# Mutating an antibody Fv against a DUF2508 domain-containing protein

The target is a DUF2508 domain-containing protein from Paenibacillus.

Target sequence: MEYKRELYAEVVNALKEWERARIAFQEAVGHDEVDVAIYTLEAAERRYQIQLKAAKQAQVDWDAFRNGSYFGESS

Starting Fv, numbered sequentially along each chain: VH: QVQLVQSGAEVKKPGASVKVSCKASGYDSFSYVVNWVRQATGQGLEWMGGMIIILGETGYAQKFQGRVTMTTNTAISTAYMELSSLRSEDTAVYYCVRLEYLLRRRKLLELFDPWGQGTLVTVSS VL: QSVLTQPPSASGTPGQRVTISCSGSSSKTGRYIISWYQQLPGTAPKLLIYSNNNRASGVPDRFSGSKSGTSASLAIGGLQSEDEADYYCAALGYRISYYAVFGGGTRLTVL

This is the structural model for those sequences.
């Protein structure tokens, strides 16, 4: 059963989108771009929290799924 | 509330390594980012690096590249910082701290909170 | 070494208002968002001000923060003896959780 892996993948995707939204907000210039970036950032943060909560309730083991993907061999 | 509790003081000889632990207690304490900051006696705060826990992604200050390794064991909510090839100038208090990003009232909040209590590492011959 | 410049010391007498500055160079990759930390002797730093001008929970309203361009200030009104501490500003780079800059710190003495 790959249900826990799918939940982890959704958390990772949501976190990456949240990071991109945060970068876009920091780089936005002008009122309209800042305004759009704020709404995008808020939506991404909320989606991340929703996915994180689902993964925690399903007892996803972060160590089991994140190994090698972003740590490299030194972690 | 979230609390960060660090391992006890250590005394090391030059050339050795040290691994400081940082255990989070409270709900969702390690859900995003942990950072490590050190402070030599009578000196200011020096950022060493950080880790995005869910991703396992790390970033180290250039000064520490090649000597520092940050890892976690999320099953026990514990982060680790290992510093190798110790020198006397590495004598300092080492803090773990959560970096939090929040969007509130159309403002991006970026803050270090909470801090661990600190771990004194003394490097002497 | 810090890229945020703070005066190394500041002083005042009880009841006075003291201002601590934090100056930095602009980042081409993001907005500066400044936070302030109080470190009492022998303790870990504690969050005082976040997002330039918001007080952390439990922080008295005599503490205030402001920012104009690349310069930020922490103001402490109605100075009290317990305000004697080291104060640090910090900024985050846009490459996230990997990059943080602390000011050199300001030692506040209450005379």
């Amino acid at each position: 059963m790959e249900y826990k892996r799918e939940l982890y993948a959704e958390v990772v995707n949501a976190l990456k989108e949240w990071e991109r939204a945060r970068i876009a907000f920091q780089e936005a210039v002008g009122h309209d771009e800042v305004d759009v970036a704020i709404y995008t950032l808020e939506a991404a943060e909320r989606r991340y929290q929703i996915q994180l909560k689902a993964a925690k309730q399903a007892q996803v083991d972060w160590d089991a799924f994140r190994n090698g993907s972003y740590f490299g061999e030194s972690s | 509330q979230v609390q960060l509790v660090q391992s006890g003081a250590e005394v090391k000889k030059p050339g050795a390594s040290v691994k400081v632990s940082c255990k989070a207690s409270g709900y969702d304490s390690f859900s995003y980012v942990v950072n490590w900051v050190r402070q030599a006696t009578g000196q200011g705060l020096e950022w060493m690096g950080g880790m995005i826990i869910i991703l396992g992604e790390t970033g180290y200050a250039q000064k520490f590249q090649g000597r520092v390794t940050m890892t976690t064991n999320t099953a026990i909510s514990t982060a680790y910082m290992e510093l190798s090839s110790l020198r006397s100038e590495d004598t300092a208090v080492y803090y773990c701290v959560r970096l939090e990003y929040l969007l509130r009232r159309r403002k991006l909040l970026e803050l270090f909170d909470p801090w661990g209590q600190g771990t004194l590492v003394t490097v002497s011959s | 070494q810090s890229v945020l410049t703070q005066p190394p010391s500041a002083s005042g007498t009880p009841g006075q208002r003291v201002t601590i500055s934090c100056s930095g160079s602009s980042s081409k990759t993001g907005r500066y968002i400044i936070s302030w930390y109080q470190q009492l002797p022998g303790t870990a730093p504690k969050l005082l001000i976040y997002s330039n001008n918001n007080r952390a929970s439990g922080v008295p309203d005599r503490f205030s923060g402001s920012k104009s361009g690349t310069s930020a200030s922490l103001a402490i009104g109605g100075l009290q003896s317990e305000d004697e501490a080291d104060y640090y500003c910090a900024a985050l780079g846009y490459r996230i959780s990997y990059y943080a800059v602390f000011g050199g710190g300001t030692r506040l003495t209450v005379l």

All structures and binding outcomes here are computed, and none is an experimental measurement.

## VH I54L and L102I

Under VH I54L and L102I, the interface is predicted to become neither stronger nor weaker. In CDR-H2, Ile54 lies against the target's Val11, Leu15 and Trp62 and makes a backbone hydrogen bond to Tyr8. Leucine keeps Trp62 and trades the rest for Tyr48, perhaps an even exchange of hydrophobic surface. VH 102 loses only a marginal contact. The starting Fv remains the parent sequence.

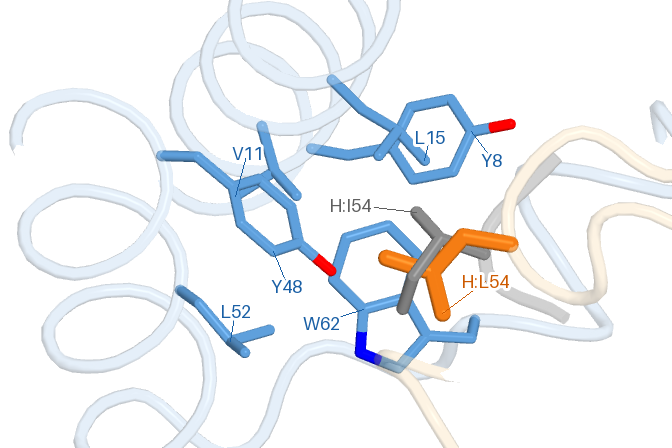
VH I54L near target Leu15, Tyr48 and Trp62, with the old side chain gray, the new one orange and target residues blue. Throughout, dashed lines are the polar contacts of just the one model drawn; the discussion ignores those that don't recur across predictions.

## VH Y32H, I54W and R106K

With VH Y32H, I54W and R106K, the modelled interaction is essentially undisturbed. Trp54 shifts to the target's Leu52 and Lys56 while retaining Trp62. Lys106 gives up arginine's salt bridge to target Asp35 but hydrogen-bonds to Tyr39, and His32 grazes Trp18 and Tyr48. Gains and losses may cancel, and the parent sequence stays.

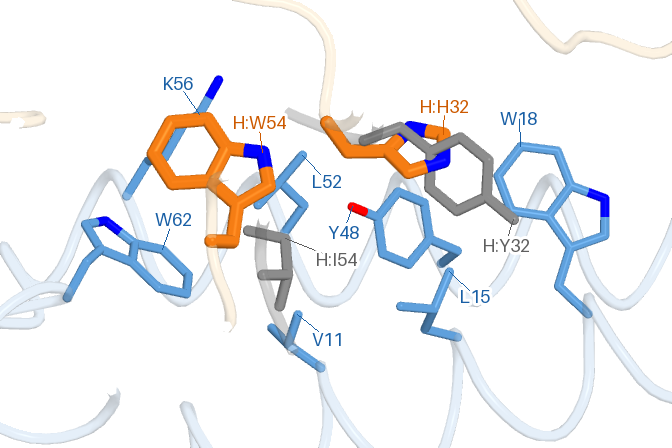
VH I54W and Y32H with target Trp18, Tyr48, Leu52, Lys56 and Trp62.

## VL R31G and Y94I

Upon VL R31G and Y94I, the complex is predicted to form about as readily. In the parent sequence, Tyr94 of CDR-L3 rests on the target's Ile23 and Gln26, while Arg31 only brushes Phe25 and Gln26. The candidate cannot be placed reliably, so the tie is weak evidence that either side chain is dispensable. Neither mutation is kept.

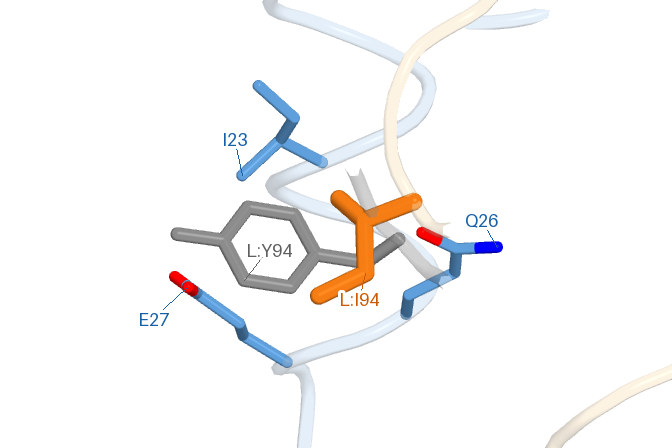
VL Y94I beside target Ile23, Gln26 and Glu27.

## VH G56L and VL R31L

Once VH G56L and VL R31L are made, the binder is expected to grip more loosely than the parent sequence. Gly56 sits at the edge of the target's Arg66, where leucine could crowd the interface or restrict the CDR-H2 backbone. This is conjecture, since the candidate's position is uncertain and two residues change. Both mutations are dropped.

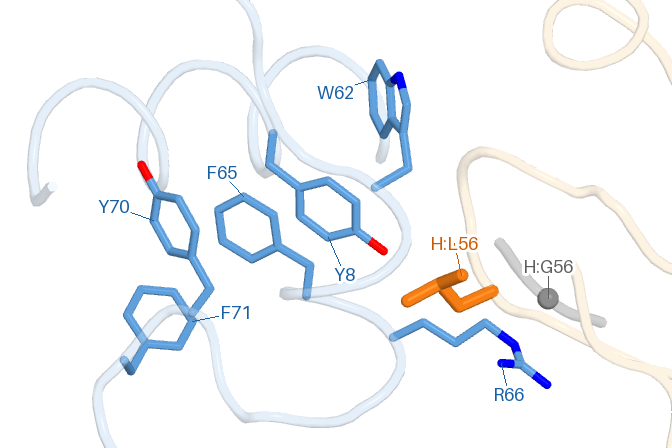
VH G56L with target Tyr8, Trp62 and Arg66.

## VH L55Y and R106Y, VL R31N

For the candidate with VH L55Y, VH R106Y and VL R31N, predicted affinity holds steady. Tyr55 preserves leucine's contacts with the target's Val12 and Leu15, reaches Lys16 and hydrogen-bonds to Glu19. Asn31 bonds to the backbone of target Gln26. Uncharged Tyr106, however, forfeits the Asp35 salt bridge, which may offset these gains. The parent sequence is unchanged.

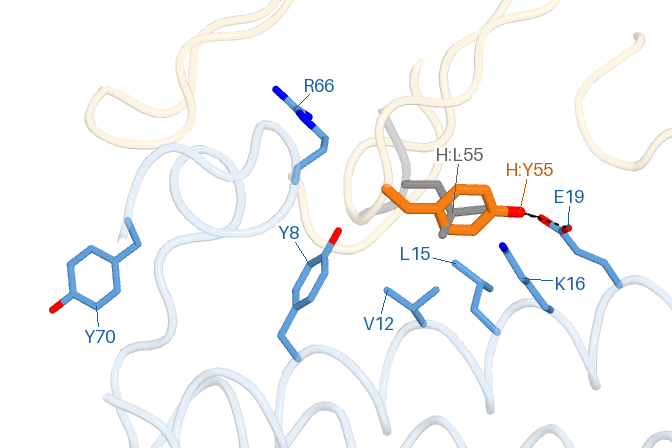
VH L55Y with target Val12, Leu15, Lys16 and Glu19.

## VH L108F and VL G30D

VH L108F with VL G30D has no clear expected effect on affinity. In CDR-H3, Leu108 leans on the target's Arg22 and Phe25, whereas phenylalanine meets Leu41, apparently swapping one patch for another. VL 30 has no stable contact either way, and VL Tyr94 gains a backbone hydrogen bond to target Arg22. The candidate is set aside.

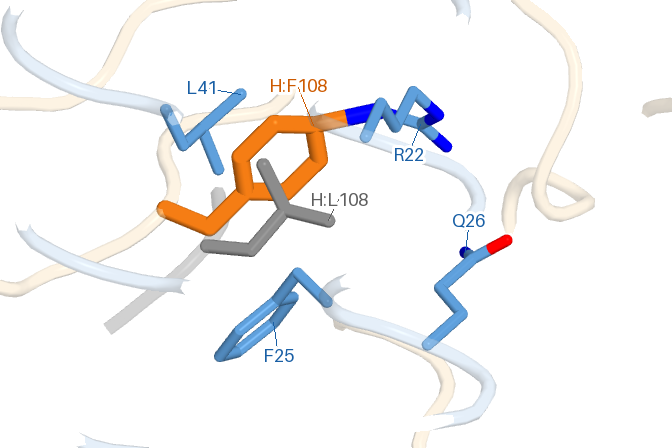
VH L108F among target Arg22, Phe25, Gln26 and Leu41.

## VH I54D and L55Y

Under VH I54D and L55Y, the interface is predicted to weaken. The candidate has no dependable binding geometry, but Tyr55 was tolerated earlier, so suspicion falls on Asp54. A carboxylate would be costly to strip of water among the target's Val11, Leu15 and Trp62. The parent sequence stays.

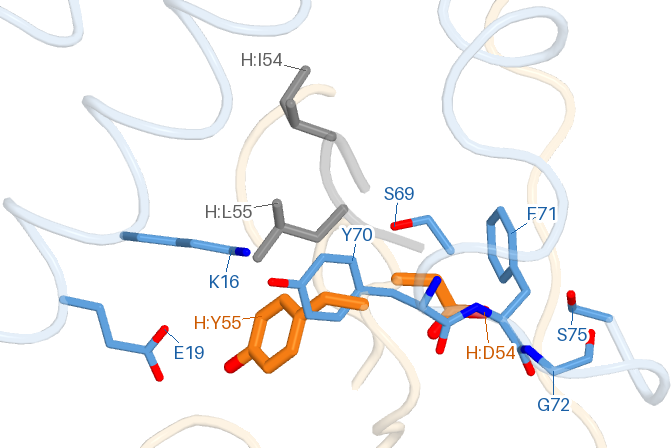
VH L55Y and I54D, overlaid on the earlier design's pose, with target Lys16, Glu19, Tyr70 and Phe71.

## VH Y32P and I53P, VL Y98L

With VH Y32P, VH I53P and VL Y98L, the modelled interaction is reinforced. Tyr32 had no lasting contact, but Pro32 settles against the target's Leu15 and Trp18. Pro53 retains the backbone hydrogen bond to target Arg66, although VH Thr72 loses its own. VL 98 stays clear of the interface.

Neighbouring CDR-H1 residues also engage. VH Ser29 and Phe30 make backbone hydrogen bonds to target Lys56 and Tyr48, respectively, and the Phe30 ring meets Gln49. Proline restricts the backbone and may hold these loops in a suitable shape, though no single mutation can be credited. This candidate becomes the parent sequence.

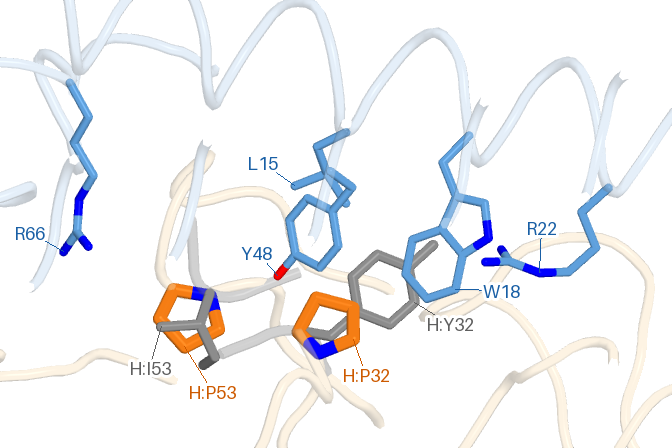
VH Y32P and I53P with target Leu15, Trp18, Tyr48 and Arg66.

## VH F30L and P53I

Upon VH F30L and P53I, the complex is predicted to form less readily. Leu30 loses phenylalanine's hold on the target's Tyr48, Gln49 and Leu52, and VH Pro32 and Ile54 both leave target Leu15. The restored Ile53 still bonds to Arg66, and VH Asp28 regains a salt bridge to Lys56, seemingly too little compensation. Neither mutation is retained.

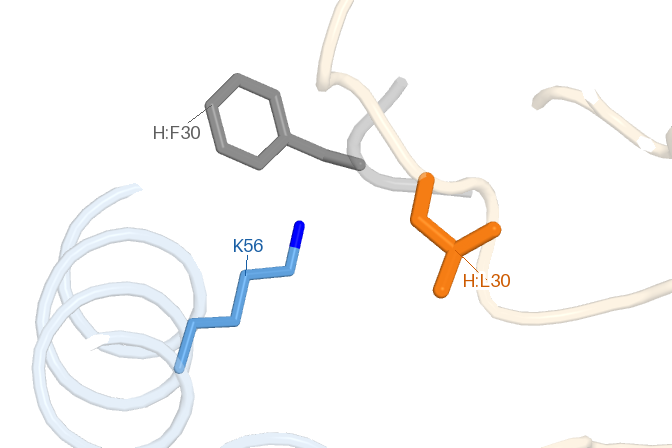
VH F30L near target Lys56, with the old binder overlaid on the new pose.

## VH G56T and Y101R

Once VH G56T and Y101R are made, the binder is expected to hold the target more loosely. Arg101, like tyrosine, lies against the target's Trp18 and Arg22, but it brings a positive charge close to Arg22, a plausible source of repulsion. Thr56 adds contact with target Arg66, while the CDR-H1 backbone bonds to Lys56 and Tyr48 disappear. The candidate is discarded.

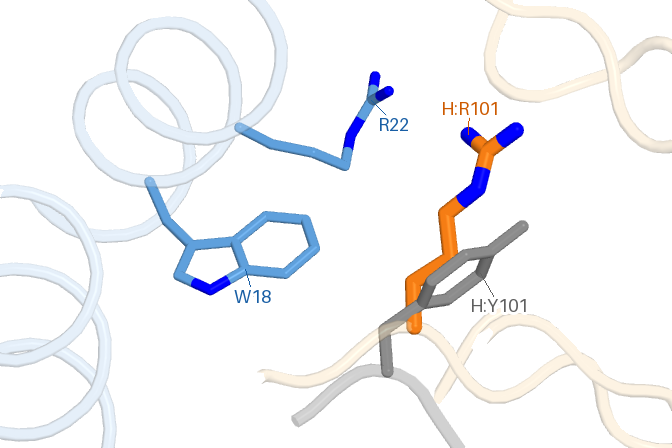
VH Y101R beside target Trp18 and Arg22.

## VH G56E and L102N

For the VH G56E and L102N candidate, predicted affinity declines sharply. Glutamate might seem to suit the nearby target Arg66, yet every replacement of Gly56 so far accompanies a loss, hinting at a need for glycine's small size or flexibility. Leu102 only skims the target's Trp18, Glu45 and Gln49. Without a trustworthy structure the cause stays open, and the parent sequence stands.

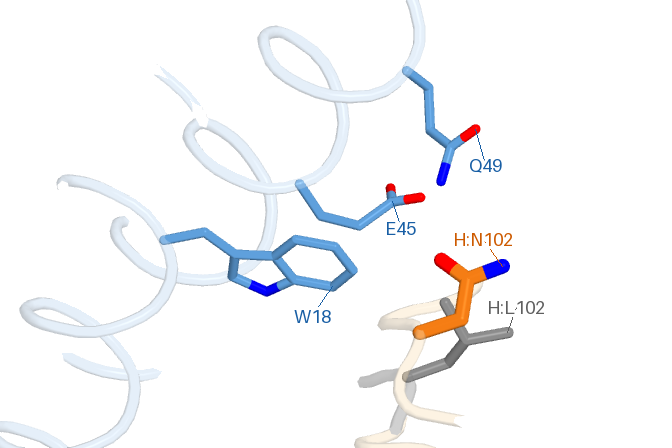
VH L102N near target Trp18, Glu45 and Gln49.

## VH I54S, VL Y94F and I96F

The expected effect of VH I54S with VL Y94F and I96F is strongly detrimental. Small, polar serine would leave bare the patch that Ile54 covers, formed by the target's Val11, Leu15, Tyr48 and Trp62. The VL mutations remove a hydroxyl near target Glu27 and add bulk near Arg22. Any of these could contribute, as the candidate's placement is unresolved. None is kept.

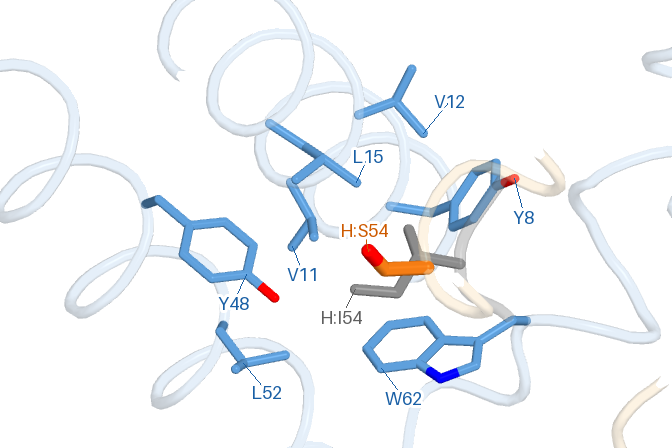
VH I54S, overlaid on the earlier design's pose, with target Val11, Leu15, Tyr48 and Trp62.

## VH F30L and VL R95W

Under VH F30L and VL R95W, the interface is predicted to become weaker. Trp95 spreads over the target's Leu15, Trp18, Glu19 and Arg22, but cannot replace arginine's salt bridge to Glu19. Leu30 touches target Leu52 and Trp62 while losing Tyr48 and Gln49. As in the earlier F30L candidate, VH Pro32 and Ile54 leave Leu15, suggesting that Phe30 helps seat both loops. The parent sequence is retained.

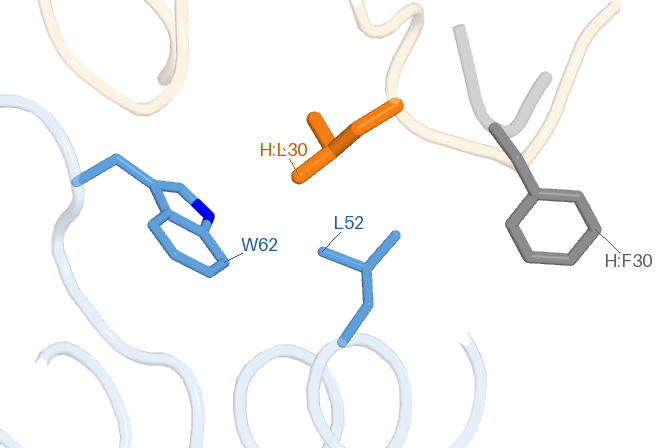
VH F30L with target Leu52 and Trp62, the old binder overlaid on the new pose.

## VH I54L and L103K

With VH I54L and L103K, the modelled interaction is severely undermined. Leu103 nestles against the target's Ile38, Leu41 and Glu42, and lysine would bring charge to this partly hydrophobic surface. Leu54 was tolerated before, making Lys103 the likelier cause, although the parent sequence has since changed and this candidate's geometry is unreliable. Both mutations are dropped.

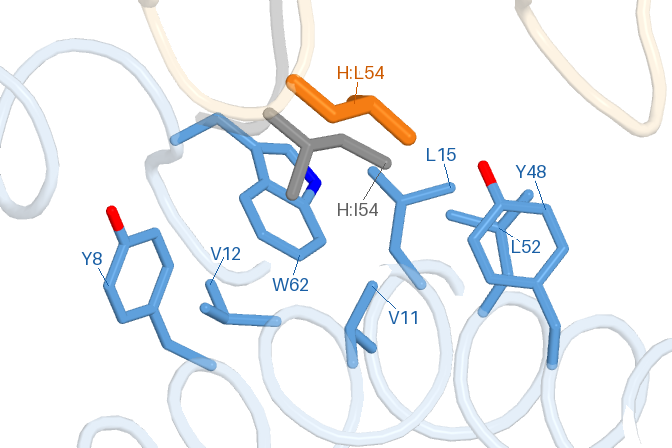
VH I54L among target Val11, Leu15, Tyr48 and Trp62.

## VH R105G and L111F

Upon VH R105G and L111F, the complex is predicted to form more readily. Neither CDR-H3 position holds a stable target contact before or after. Elsewhere, VH Ser29 loses its bond to target Lys56 and VH Arg104 its salt bridge to Glu45, so the contacts do not explain the gain. An effect on loop shape is possible. Both mutations enter the parent sequence.

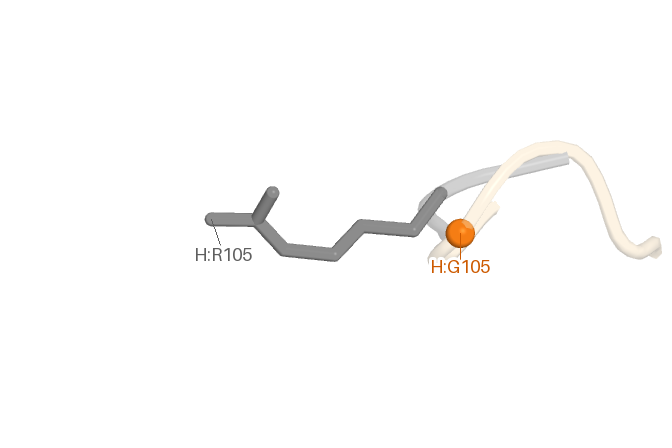
VH R105G, with no target residue close enough to be drawn.

## VH K107Q and VL G93D

Once VH K107Q and VL G93D are made, the binder is expected to grip more tightly. Gln107 comes just within reach of the target's Phe25, and Asp93 makes no persistent contact. The benefit may be indirect: VH Arg106 moves from target Ile38 to His31 and Val34, hydrogen-bonding to the His31 backbone. Meanwhile, VL Arg95 and Ile96 release target Glu19. Both mutations are carried forward.

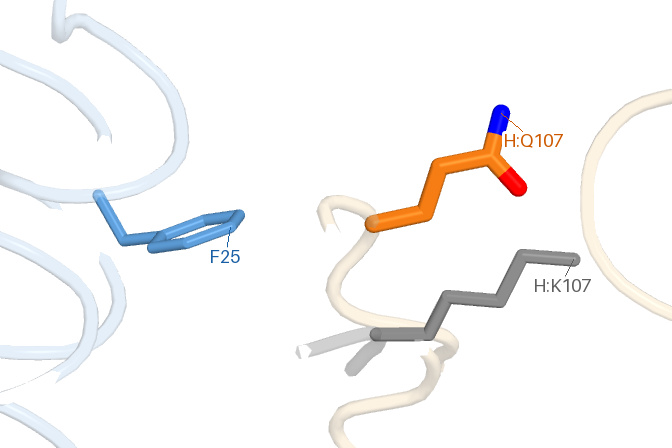
VH K107Q beside target Phe25.

## The final sequence and what the target asks of a binder

This last candidate is the best overall, with a confidently modelled interface and far better predicted binding than the start. It carries VH Y32P, I53P, R105G, K107Q and L111F, plus VL G93D and Y98L.

Final Fv: VH: QVQLVQSGAEVKKPGASVKVSCKASGYDSFSPVVNWVRQATGQGLEWMGGMIPILGETGYAQKFQGRVTMTTNTAISTAYMELSSLRSEDTAVYYCVRLEYLLRGRQLLEFFDPWGQGTLVTVSS VL: QSVLTQPPSASGTPGQRVTISCSGSSSKTGRYIISWYQQLPGTAPKLLIYSNNNRASGVPDRFSGSKSGTSASLAIGGLQSEDEADYYCAALDYRISLYAVFGGGTRLTVL

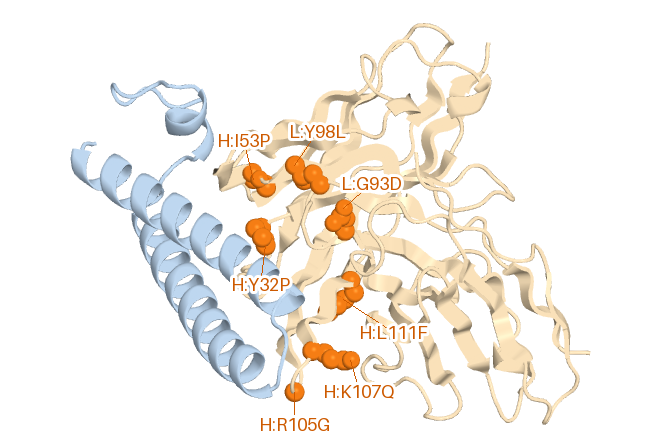
The final complex, with the target pale blue, the binder pale orange and side chains that differ from the start as orange spheres.

The predictions favor hydrophobic coverage of the target's helices. VH Phe30 supplies an aromatic ring at target Gln49 and Leu52, and Pro32 a compact one at Leu15 and Trp18. Sizeable nonpolar side chains at VH 54 and 55 cover the surface around target Val11, Val12, Leu15, Tyr48 and Trp62, while the Pro53 backbone bonds to Arg66. In CDR-H3, uncharged Tyr101 suits target Trp18 and Arg22, and Leu103 and Leu108 cover Phe25 and Leu41.

Positive charge appears best placed opposite acidic residues, with VH Arg106 at target Asp35 and VL Arg95 at Glu27. VL Tyr94 also hydrogen-bonds to Glu27 while lying against Ile23 and Gln26.

The predictions disfavor small polar or acidic residues at VH 54, positive charge at VH 101 or 103, leucine at VH 30 and replacement of VH Gly56. Each of these lessons is an inference, because every candidate combines mutations.